Q: The target is the His-Xaa-Ser system protein HxsD from Chlamydiota: MKKTIKELEDNRLLLCLKKEVYTTEAIYASTYKFTKKCTIFIDPLDDQTLGIYFELKLASSNEELMIIAKDFCNELIEQQLRITLEKKFSNLKEVIVKQAFSPISNIKSYIKNE

The starting binder is an antibody Fv: VH: QVQLQQSGAELVKPGASVKLSCKASGYTFTDYRIYWVKQRPGQGLEWIGEIFPEDDKTNFNEKFKSKATLTVDKSSSTAYMQLSSLTSEDSAVYYCTRYFPISYWGQGTLVTVSA VL: DIQMTQSPASLSVSVGETVTITCRASENIMGQLAWYQQKQGKSPQLLVYAASRLADGVPSRFSGSGSGTQYSLKINSLQSEDFGSYYCQHSVSIPRTFGGGTKLEIK

This is the structural model for those sequences.
Amino acid sequence: MKKTIKELEDNRLLLCLKKEVYTTEAIYASTYKFTKKCTIFIDPLDDQTLGIYFELKLASSNEELMIIAKDFCNELIEQQLRITLEKKFSNLKEVIVKQAFSPISNIKSYIKNE
Amino acid sequence: QVQLQQSGAELVKPGASVKLSCKASGYTFTDYRIYWVKQRPGQGLEWIGEIFPEDDKTNFNEKFKSKATLTVDKSSSTAYMQLSSLTSEDSAVYYCTRYFPISYWGQGTLVTVSA
Amino acid sequence: DIQMTQSPASLSVSVGETVTITCRASENIMGQLAWYQQKQGKSPQLLVYAASRLADGVPSRFSGSGSGTQYSLKINSLQSEDFGSYYCQHSVSIPRTFGGGTKLEIK
């Protein structure tokens, strides 16, 4: 668990992710770009850690697999940020819509939902 | 080559405990989980639980959580399963496996619980 | 827990026939499904992982397919050594549940 990326036998690689940082939604959204080149498995390693296994569909080097895992990590950061901002933006959209169609006395309840 | 060698058959009395062993070779023991599977005579496979040798963390099927205890000895590359408070329902063949993504199976250990 | 419903429970066929065994999961298992073969008196052996990837040494007459909740194992041109029991298993969550099994017998 101390290593984020661990090389395995037979052109396989394990990426260890903390569940508190990365949601399942972000992880699934990130896998889509890579399923053409890799078989990807998501595995609960323990209560705090989710494992992402990568196996190249065509025989290749561990060097290529490491590049793919790093590109996946970058995609994951972008997807998690996107999802977080969409939730914040959705709350703001709801407040703006309710402010446009509701009395001023309702504004406090909408703002607390941020 | 990956090999999992299990301990020999056990004949035990109801209420006793038994400790089964699974000696691994041919790979880095701490890199892979070991899980255990129960098969009663003429019946299907039941997943019991698993242990990660690197940190001793376990996951269990809730059905077996009070029945089975999983441990490892890193120095001998051996996994253990202790079954407690044995009843006739515990009579089965027990397999250890190296998980994932390609599983390797031990030969199984027959446990017979008889008065 | 994810339940794995395997069908048929048993099947009586002749050498040379083609069979399909199915496995249904109660939830999406994202292709994280393995197939095992168990010959009488032996331990199970991996046939297929990741729904469709053949394990090393498995003959090409075996093939796995499926996605989501529906998966199949197909055996083309059965050989005498193919008779035995077959099990599916998912690996997406704890417990990693097996299907109930399919016994493949000689007609």
């Amino acid at each position: 668990m101390k290593k984020t990326i661990k090389e395995l036998e037979d052109n396989r690689l394990l990426l260890c992710l903390k569940k508190e940082v990365y949601t399942t939604e972000a992880i699934y959204a990130s896998t889509y770009k890579f399923t053409k080149k890799c078989t990807i498995f998501i595995d609960p390693l323990d209560d705090q850690t989710l494992g992402i296994y990568f196996e190249l569909k065509l025989a290749s080097s561990n060097e290529e697999l490491m590049i793919i895992a790093k590109d996946f990590c970058n995609e994951l950061i972008e997807q998690q940020l996107r999802i977080t901002l969409e939730k914040k933006f959705s709350n703001l959209k709801e407040v703006i819509v309710k402010q446009a169609f509701s009395p001023i006395s309702n504004i406090k309840s909408y703002i607390k939902n941020e | 080559q990956v090999q999992l060698q299990q301990s020999g058959a056990e004949l035990v009395k109801p209420g006793a405990s038994v400790k089964l062993s699974c000696k691994a070779s041919g790979y880095t023991f701490t890199d892979y989980r070991i899980y255990w599977v129960k098969q009663r005579p003429g019946q299907g496979l039941e997943w019991i639980g698993e242990i990660f040798p690197e940190d001793d963390k376990t996951n269990f099927n809730e059905k077996f959580k009070s029945k089975a205890t999983l441990t490892v000895d890193k120095s001998s590359s051996t996994a253990y399963m202790q079954l407690s408070s044995l009843t006739s329902e515990d009579s089965a063949v027990y397999y250890c496996t190296r998980y994932f993504p390609i599983s390797y199976w031990g030969q199984g250990t027959l446990v017979t619980v008889s008065a | 827990d994810i339940q794995m419903t395997q069908s048929p429970a048993s099947l009586s066929v002749s050498v040379g026939e083609t069979v399909t065994i199915t496995c249904r999961a109660s939830e999406n298992i994202m292709g994280q499904l393995a197939w095992y073969q168990q010959k009488q008196g032996k331990s199970p052996q991996l046939l297929v992982y990741a729904a469709s990837r053949l394990a090393d040494g498995v003959p090409s007459r075996f093939s796995g397919s499926g996605s989501g909740t529906q998966y199949s194992l197909k055996i083309n041109s059965l050989q005498s050594e193919d008779f035995g029991s077959y099990y599916c298993q998912h690996s997406v969550s704890i417990p990693r549940t097996f299907g109930g099994g399919t016994k493949l017998e000689i007609k």

Where do they meet?

A: Mainly on the target's strands, where aromatic F41 and Y53 lie alongside acidic D43 and D46 and basic K6 and R12, with Y28 on a nearby helix. Binder residues carry VH or VL here, and unprefixed ones are the target's. Numbering is sequential along each chain. No experiments stand behind these structures or binding outcomes; all are computed predictions.

Q: Each mutant starts from the best design so far, the parent. Is binding tighter or looser after VH Y27→N?

A: Neither, really, as predicted. The tyrosine only grazes E9 and asparagine makes no lasting contact, so there seems little to lose.

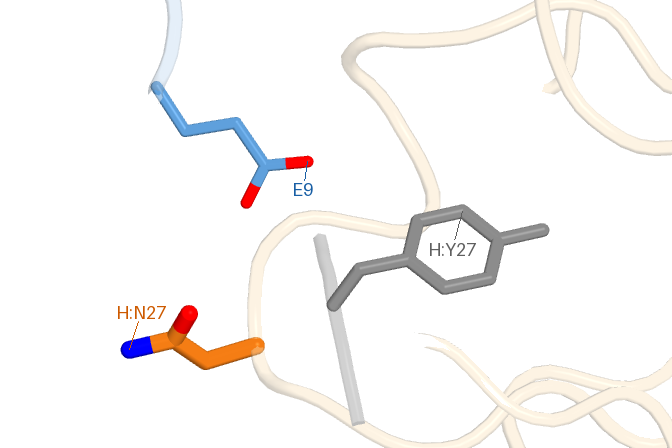
VH Y27→N near E9, with the old side chain gray, the new one orange and target residues blue. In every panel, a dashed line is a polar contact in that particular model; a bond that most other predictions lack is treated as absent in the text.

Q: Does VL S91→L make the association less stable?

A: Yes, predicted stability falls. Serine brushes the stretch from F41 to P44, while the leucine mutant cannot be placed reliably. There may be too little room for a larger side chain.

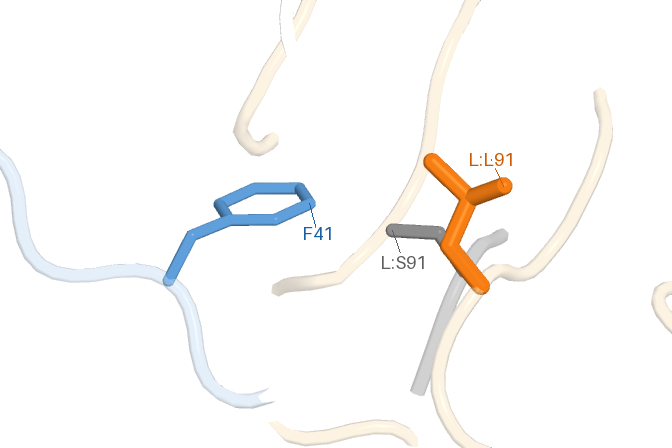
VL S91→L with target F41.

Q: Does VH Y32→H outperform the parent?

A: No, predicted binding is on par. Tyrosine skims L8 and E9, and histidine skims E9 alone.

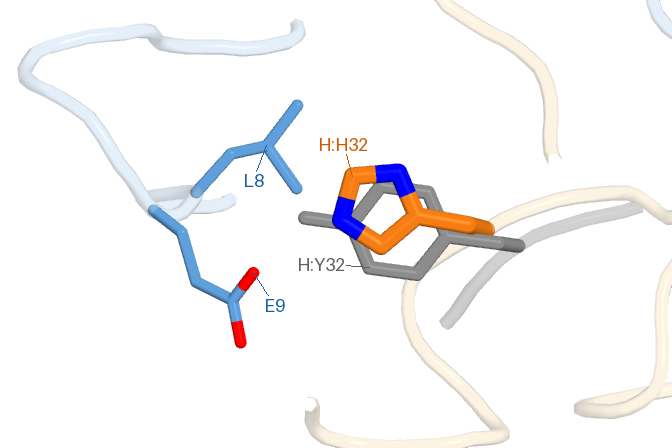
VH Y32→H with target L8 and E9.

Q: Does combining VH D31→G, VH R33→K and VL M30→R sacrifice binding strength?

A: No, predicted strength improves, and this becomes the parent. VH G31 gives up a salt bridge to K6 and hydrogen-bonds to Y53 through its backbone. VH K33 keeps the D43 salt bridge and P44 backbone bond, adding packing and a backbone bond at L45. VL R30 rests on Y28 as methionine does. VH T28 and VH T30 also gain hydrogen bonds to E9 and K6, respectively. No single replacement can take the credit.

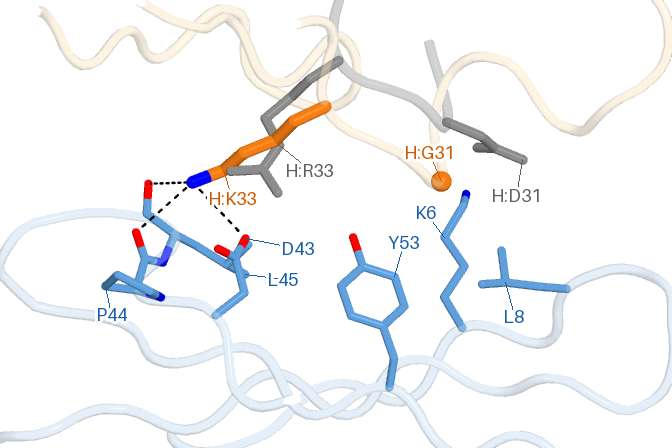
VH R33→K and VH D31→G with target K6, D43, P44, L45 and Y53.

Q: With VL Q32→I, would the complex be more or less stable?

A: About equally stable in the model. Glutamine contacts F41 and I42 and bonds to the I42 backbone, whereas isoleucine leans on Y28. The binder shifts, losing hydrogen bonds to E9 and K6 but gaining contacts with R12, which may compensate. The parent stays.

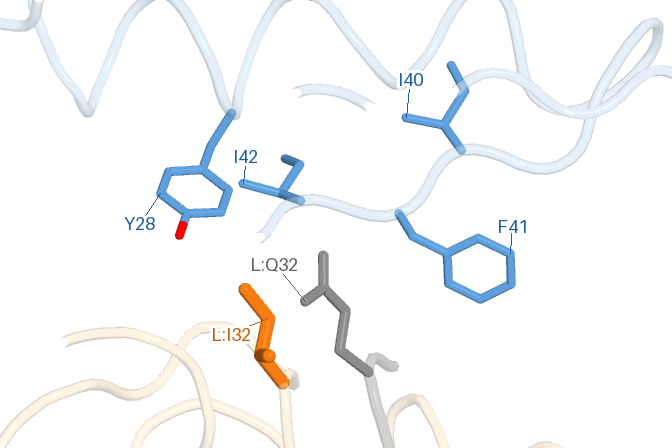
VL Q32→I with target Y28, I40, F41 and I42.

Q: Tighter or looser after VH K33→Y?

A: Much looser, by prediction. Lysine pairs with D43 and bonds to the P44 and L45 backbone; with tyrosine, no dependable pose emerges. A bulky neutral ring probably cannot stand in for a flexible cation among these oxygens.

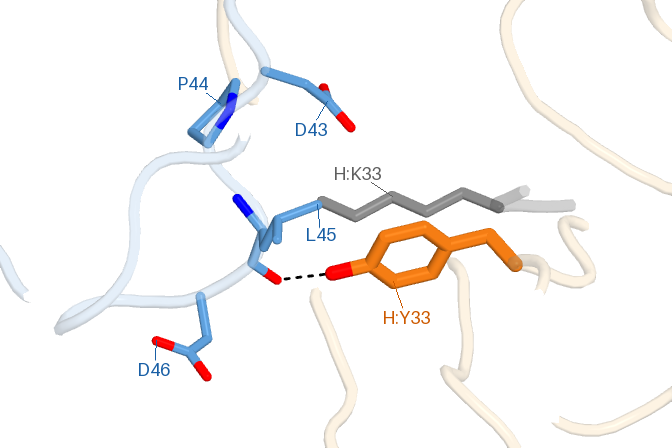
VH K33→Y with target D43, P44, L45 and D46.

Q: Does VH T30→S destabilize the association?

A: No, computed stability is about the same. The hydrogen bond to K6 goes, as does the one from VH G31 to Y53, suggesting that neither is essential.

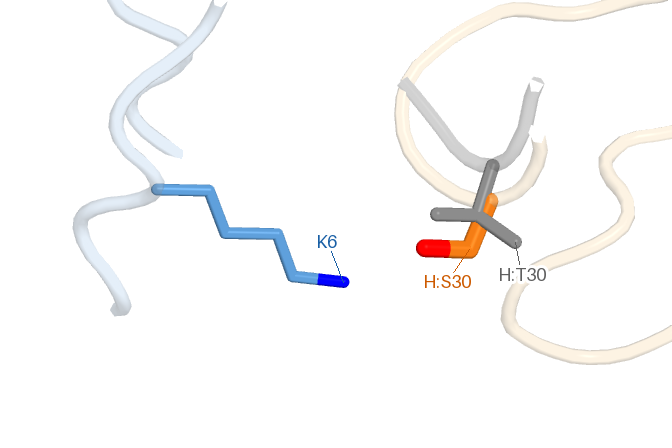
VH T30→S with target K6.

Q: Is it fair to say VL I94→N binds better than the parent?

A: No, they are predicted to be on par. Neither side chain holds a steady contact with the target.

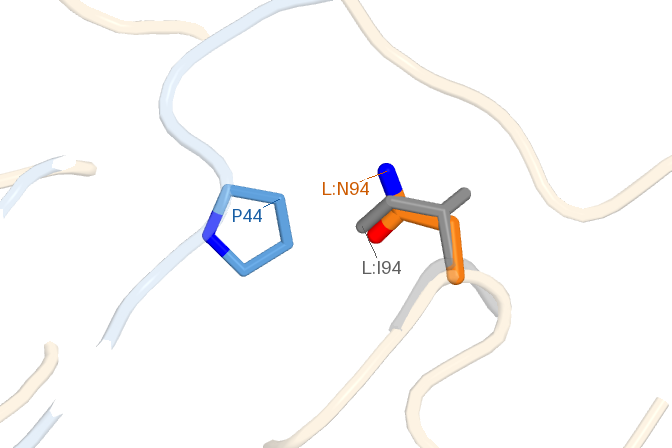
VL I94→N with target P44.

Q: Does VL I94→F cost binding strength?

A: No, modelled strength is preserved. Unlike isoleucine, the ring settles against P44, but that brings no clear gain and is not carried forward.

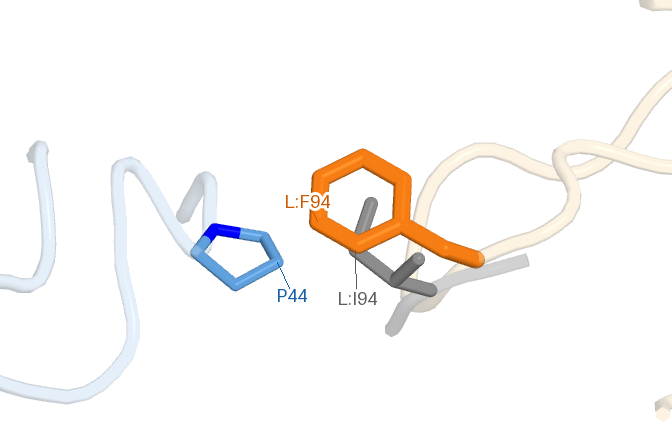
VL I94→F with target P44.

Q: Would VH F100→P leave the complex more or less stable?

A: Far more stable, as predicted, making it the new parent. Both residues pack against F41 and Y53, so those contacts alone don't explain it. Proline restricts the backbone and may hold CDR-H3 in a suitable shape, or its compact ring may fit better. Elsewhere, the VH G31 backbone bond moves from Y53 to R12, VH T28 trades its backbone bond to E9 for packing there and a bond to D10, and VH T30 releases K6.

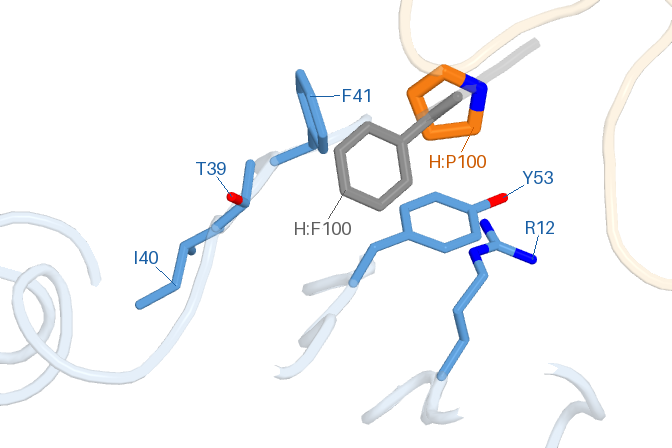
VH F100→P with target R12, F41 and Y53.

Q: Is binding tighter or looser with VH E54→D?

A: Neither, in the prediction. The shorter acid stops packing against K6 but keeps the salt bridge.

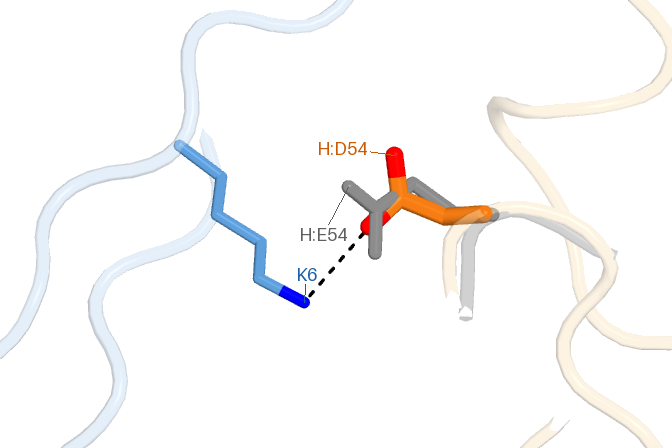
VH E54→D with target K6.

Q: Does VL Q32→Y make the association less stable?

A: Yes, predicted stability drops sharply. In this parent, glutamine packs against Y28 and I42 and hydrogen-bonds to Y28 and the I42 backbone. Tyrosine lies on P44 instead, and the contacts of VH Y32 with R12 and VL I94 with P44 weaken, as does VH E54 packing on K6. Since isoleucine is tolerated in an earlier parent, bulk seems a likelier cause than lost hydrogen bonds alone.

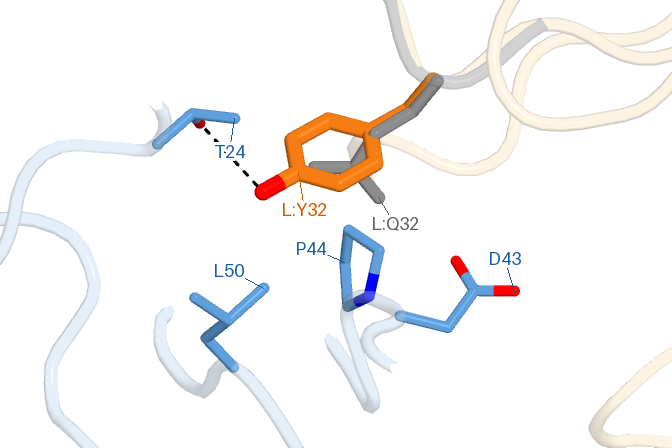
VL Q32→Y with target T24, D43, P44 and L50, the old binder laid onto the new pose.

Q: Does the mutant with VH G31→A, VH P100→E and VL R53→D outperform the parent?

A: No, it is predicted to underperform badly, in a different pose. VH A31 meets F41 rather than bonding to R12. VH E100 leaves F41 and Y53 for L8 and E9, pairing with R12 but sitting near the like charge of E9. VL D53 pairs with K6, where the arginine sits near target K57. A charge plausibly suits the aromatic patch poorly, but the three effects cannot be separated.

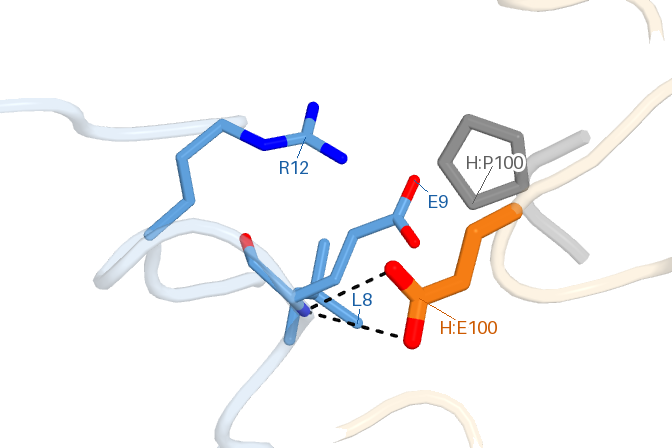
VH P100→E with target L8, E9 and R12, the old binder laid onto the new pose.

Q: Does VH E54→Q sacrifice strength?

A: No, predicted strength holds. Glutamine loses the K6 salt bridge and merely brushes L8, so that charge pair appears dispensable.

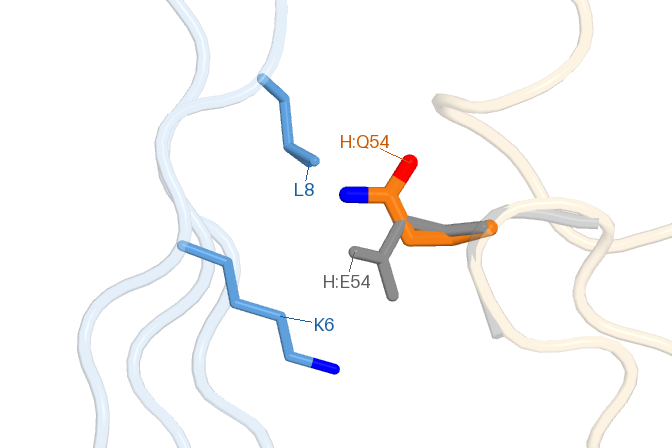
VH E54→Q with target K6 and L8.

Q: If VH Y35→L went in, would the complex be more or less stable?

A: More stable in the model, and it becomes the parent. Tyrosine hardly reaches D43 and leucine has no lasting target contact, so the benefit is probably indirect. VH Y99 gains a hydrogen bond to D43, perhaps using the freed space, while VL R96 lets go of P44.

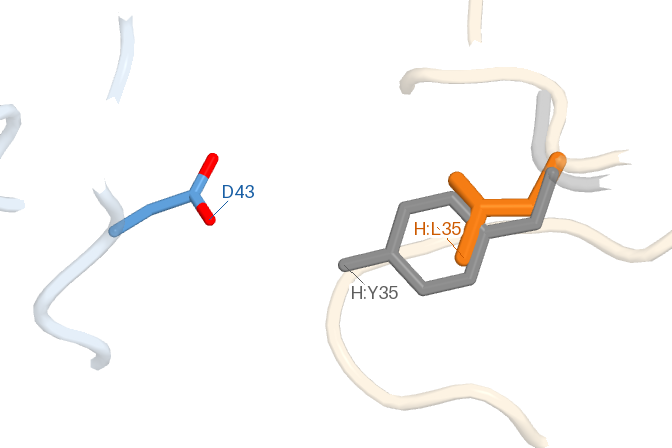
VH Y35→L with target D43.

Q: Tighter or looser after VH T28→D, VH K33→P and VL S91→R together?

A: Far looser, by prediction, with no trustworthy pose. In the parent, VH T28 bonds to E9 and D10, VH K33 pairs with D43, and VL S91 grazes I42 through P44. Repulsion between acids, a lost salt bridge and crowding could each contribute.

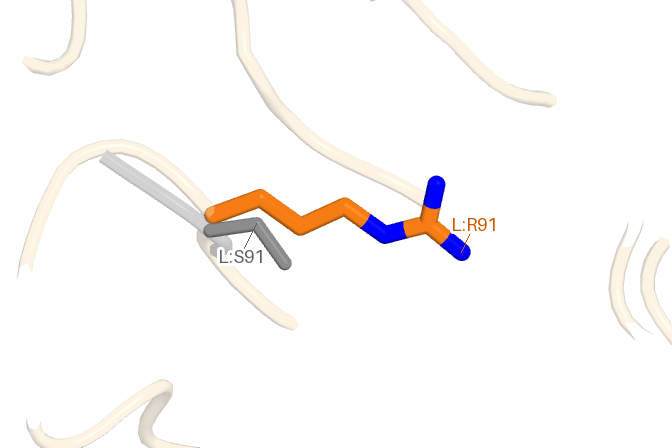
VL S91→R, the mutant laid onto the parent's pose, with no target residue close enough to draw.

Q: Does VL R96→Y destabilize the association?

A: Yes, it is computed to be less stable. Tyrosine hydrogen-bonds to D43 and rests on P44, but the salt bridge to D43 goes, along with the bond from VH Y99. This aspartate seems to prefer a charged partner.

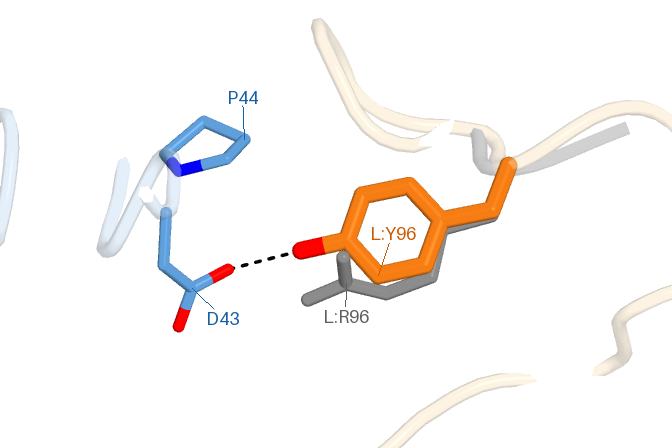
VL R96→Y with target D43 and P44.

Q: Is it fair to say VH G31→I outperforms the parent?

A: No, predicted binding is much weaker. Isoleucine packs against L8 in place of glycine's backbone bond to R12, and the binder shifts. Bonds from VH Y32 to R12 and VH T28 to D10 disappear, and new ones to E9 and P44 apparently don't compensate. The branched side chain may keep the loop from seating closely.

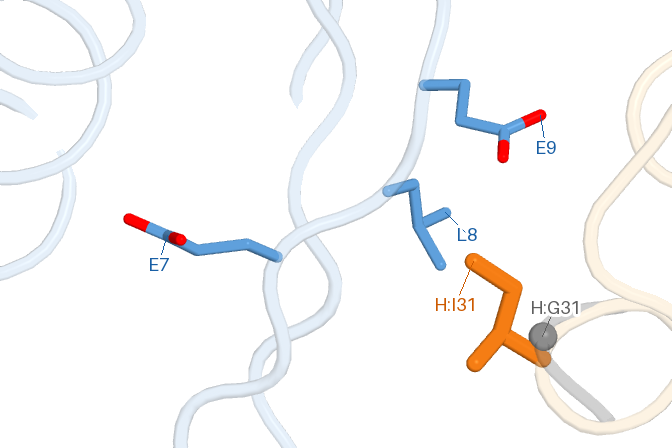
VH G31→I with target E7, L8 and E9, the old binder laid onto the new pose.

Q: Which design is best overall?

A: The one carrying VH D31→G, VH R33→K, VH Y35→L, VH F100→P and VL M30→R: VH: QVQLQQSGAELVKPGASVKLSCKASGYTFTGYKILWVKQRPGQGLEWIGEIFPEDDKTNFNEKFKSKATLTVDKSSSTAYMQLSSLTSEDSAVYYCTRYPPISYWGQGTLVTVSA VL: DIQMTQSPASLSVSVGETVTITCRASENIRGQLAWYQQKQGKSPQLLVYAASRLADGVPSRFSGSGSGTQYSLKINSLQSEDFGSYYCQHSVSIPRTFGGGTKLEIK

It is predicted to bind far better than the start, with a confidently modelled interface.

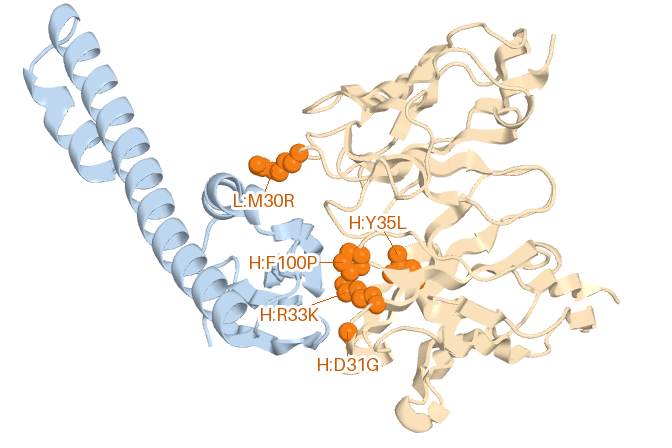
The whole final complex, target pale blue and binder pale orange, with side chains that differ from the start as orange spheres.

Q: What does this target want from a binder?

A: The predictions favor positive partners for D43, namely VH K33 and VL R96, supported by a hydrogen bond from VH Y99 and with leucine rather than tyrosine at VH 35. They favor compact, nonpolar VH P100 against F41 and Y53, and glycine at VH 31, whose backbone bonds to R12. Around these, VH T28 engages E9 and D10, VH K57 pairs with D46, and VL Q32 spans Y28 and I42.

They disfavor tyrosine in place of either cation at D43, and added bulk such as isoleucine at VH 31, tyrosine at VL 32 or leucine at VL 91. VH 27, VH 30, VH 54 and VL 94 tolerate the replacements tried, without predicted gain.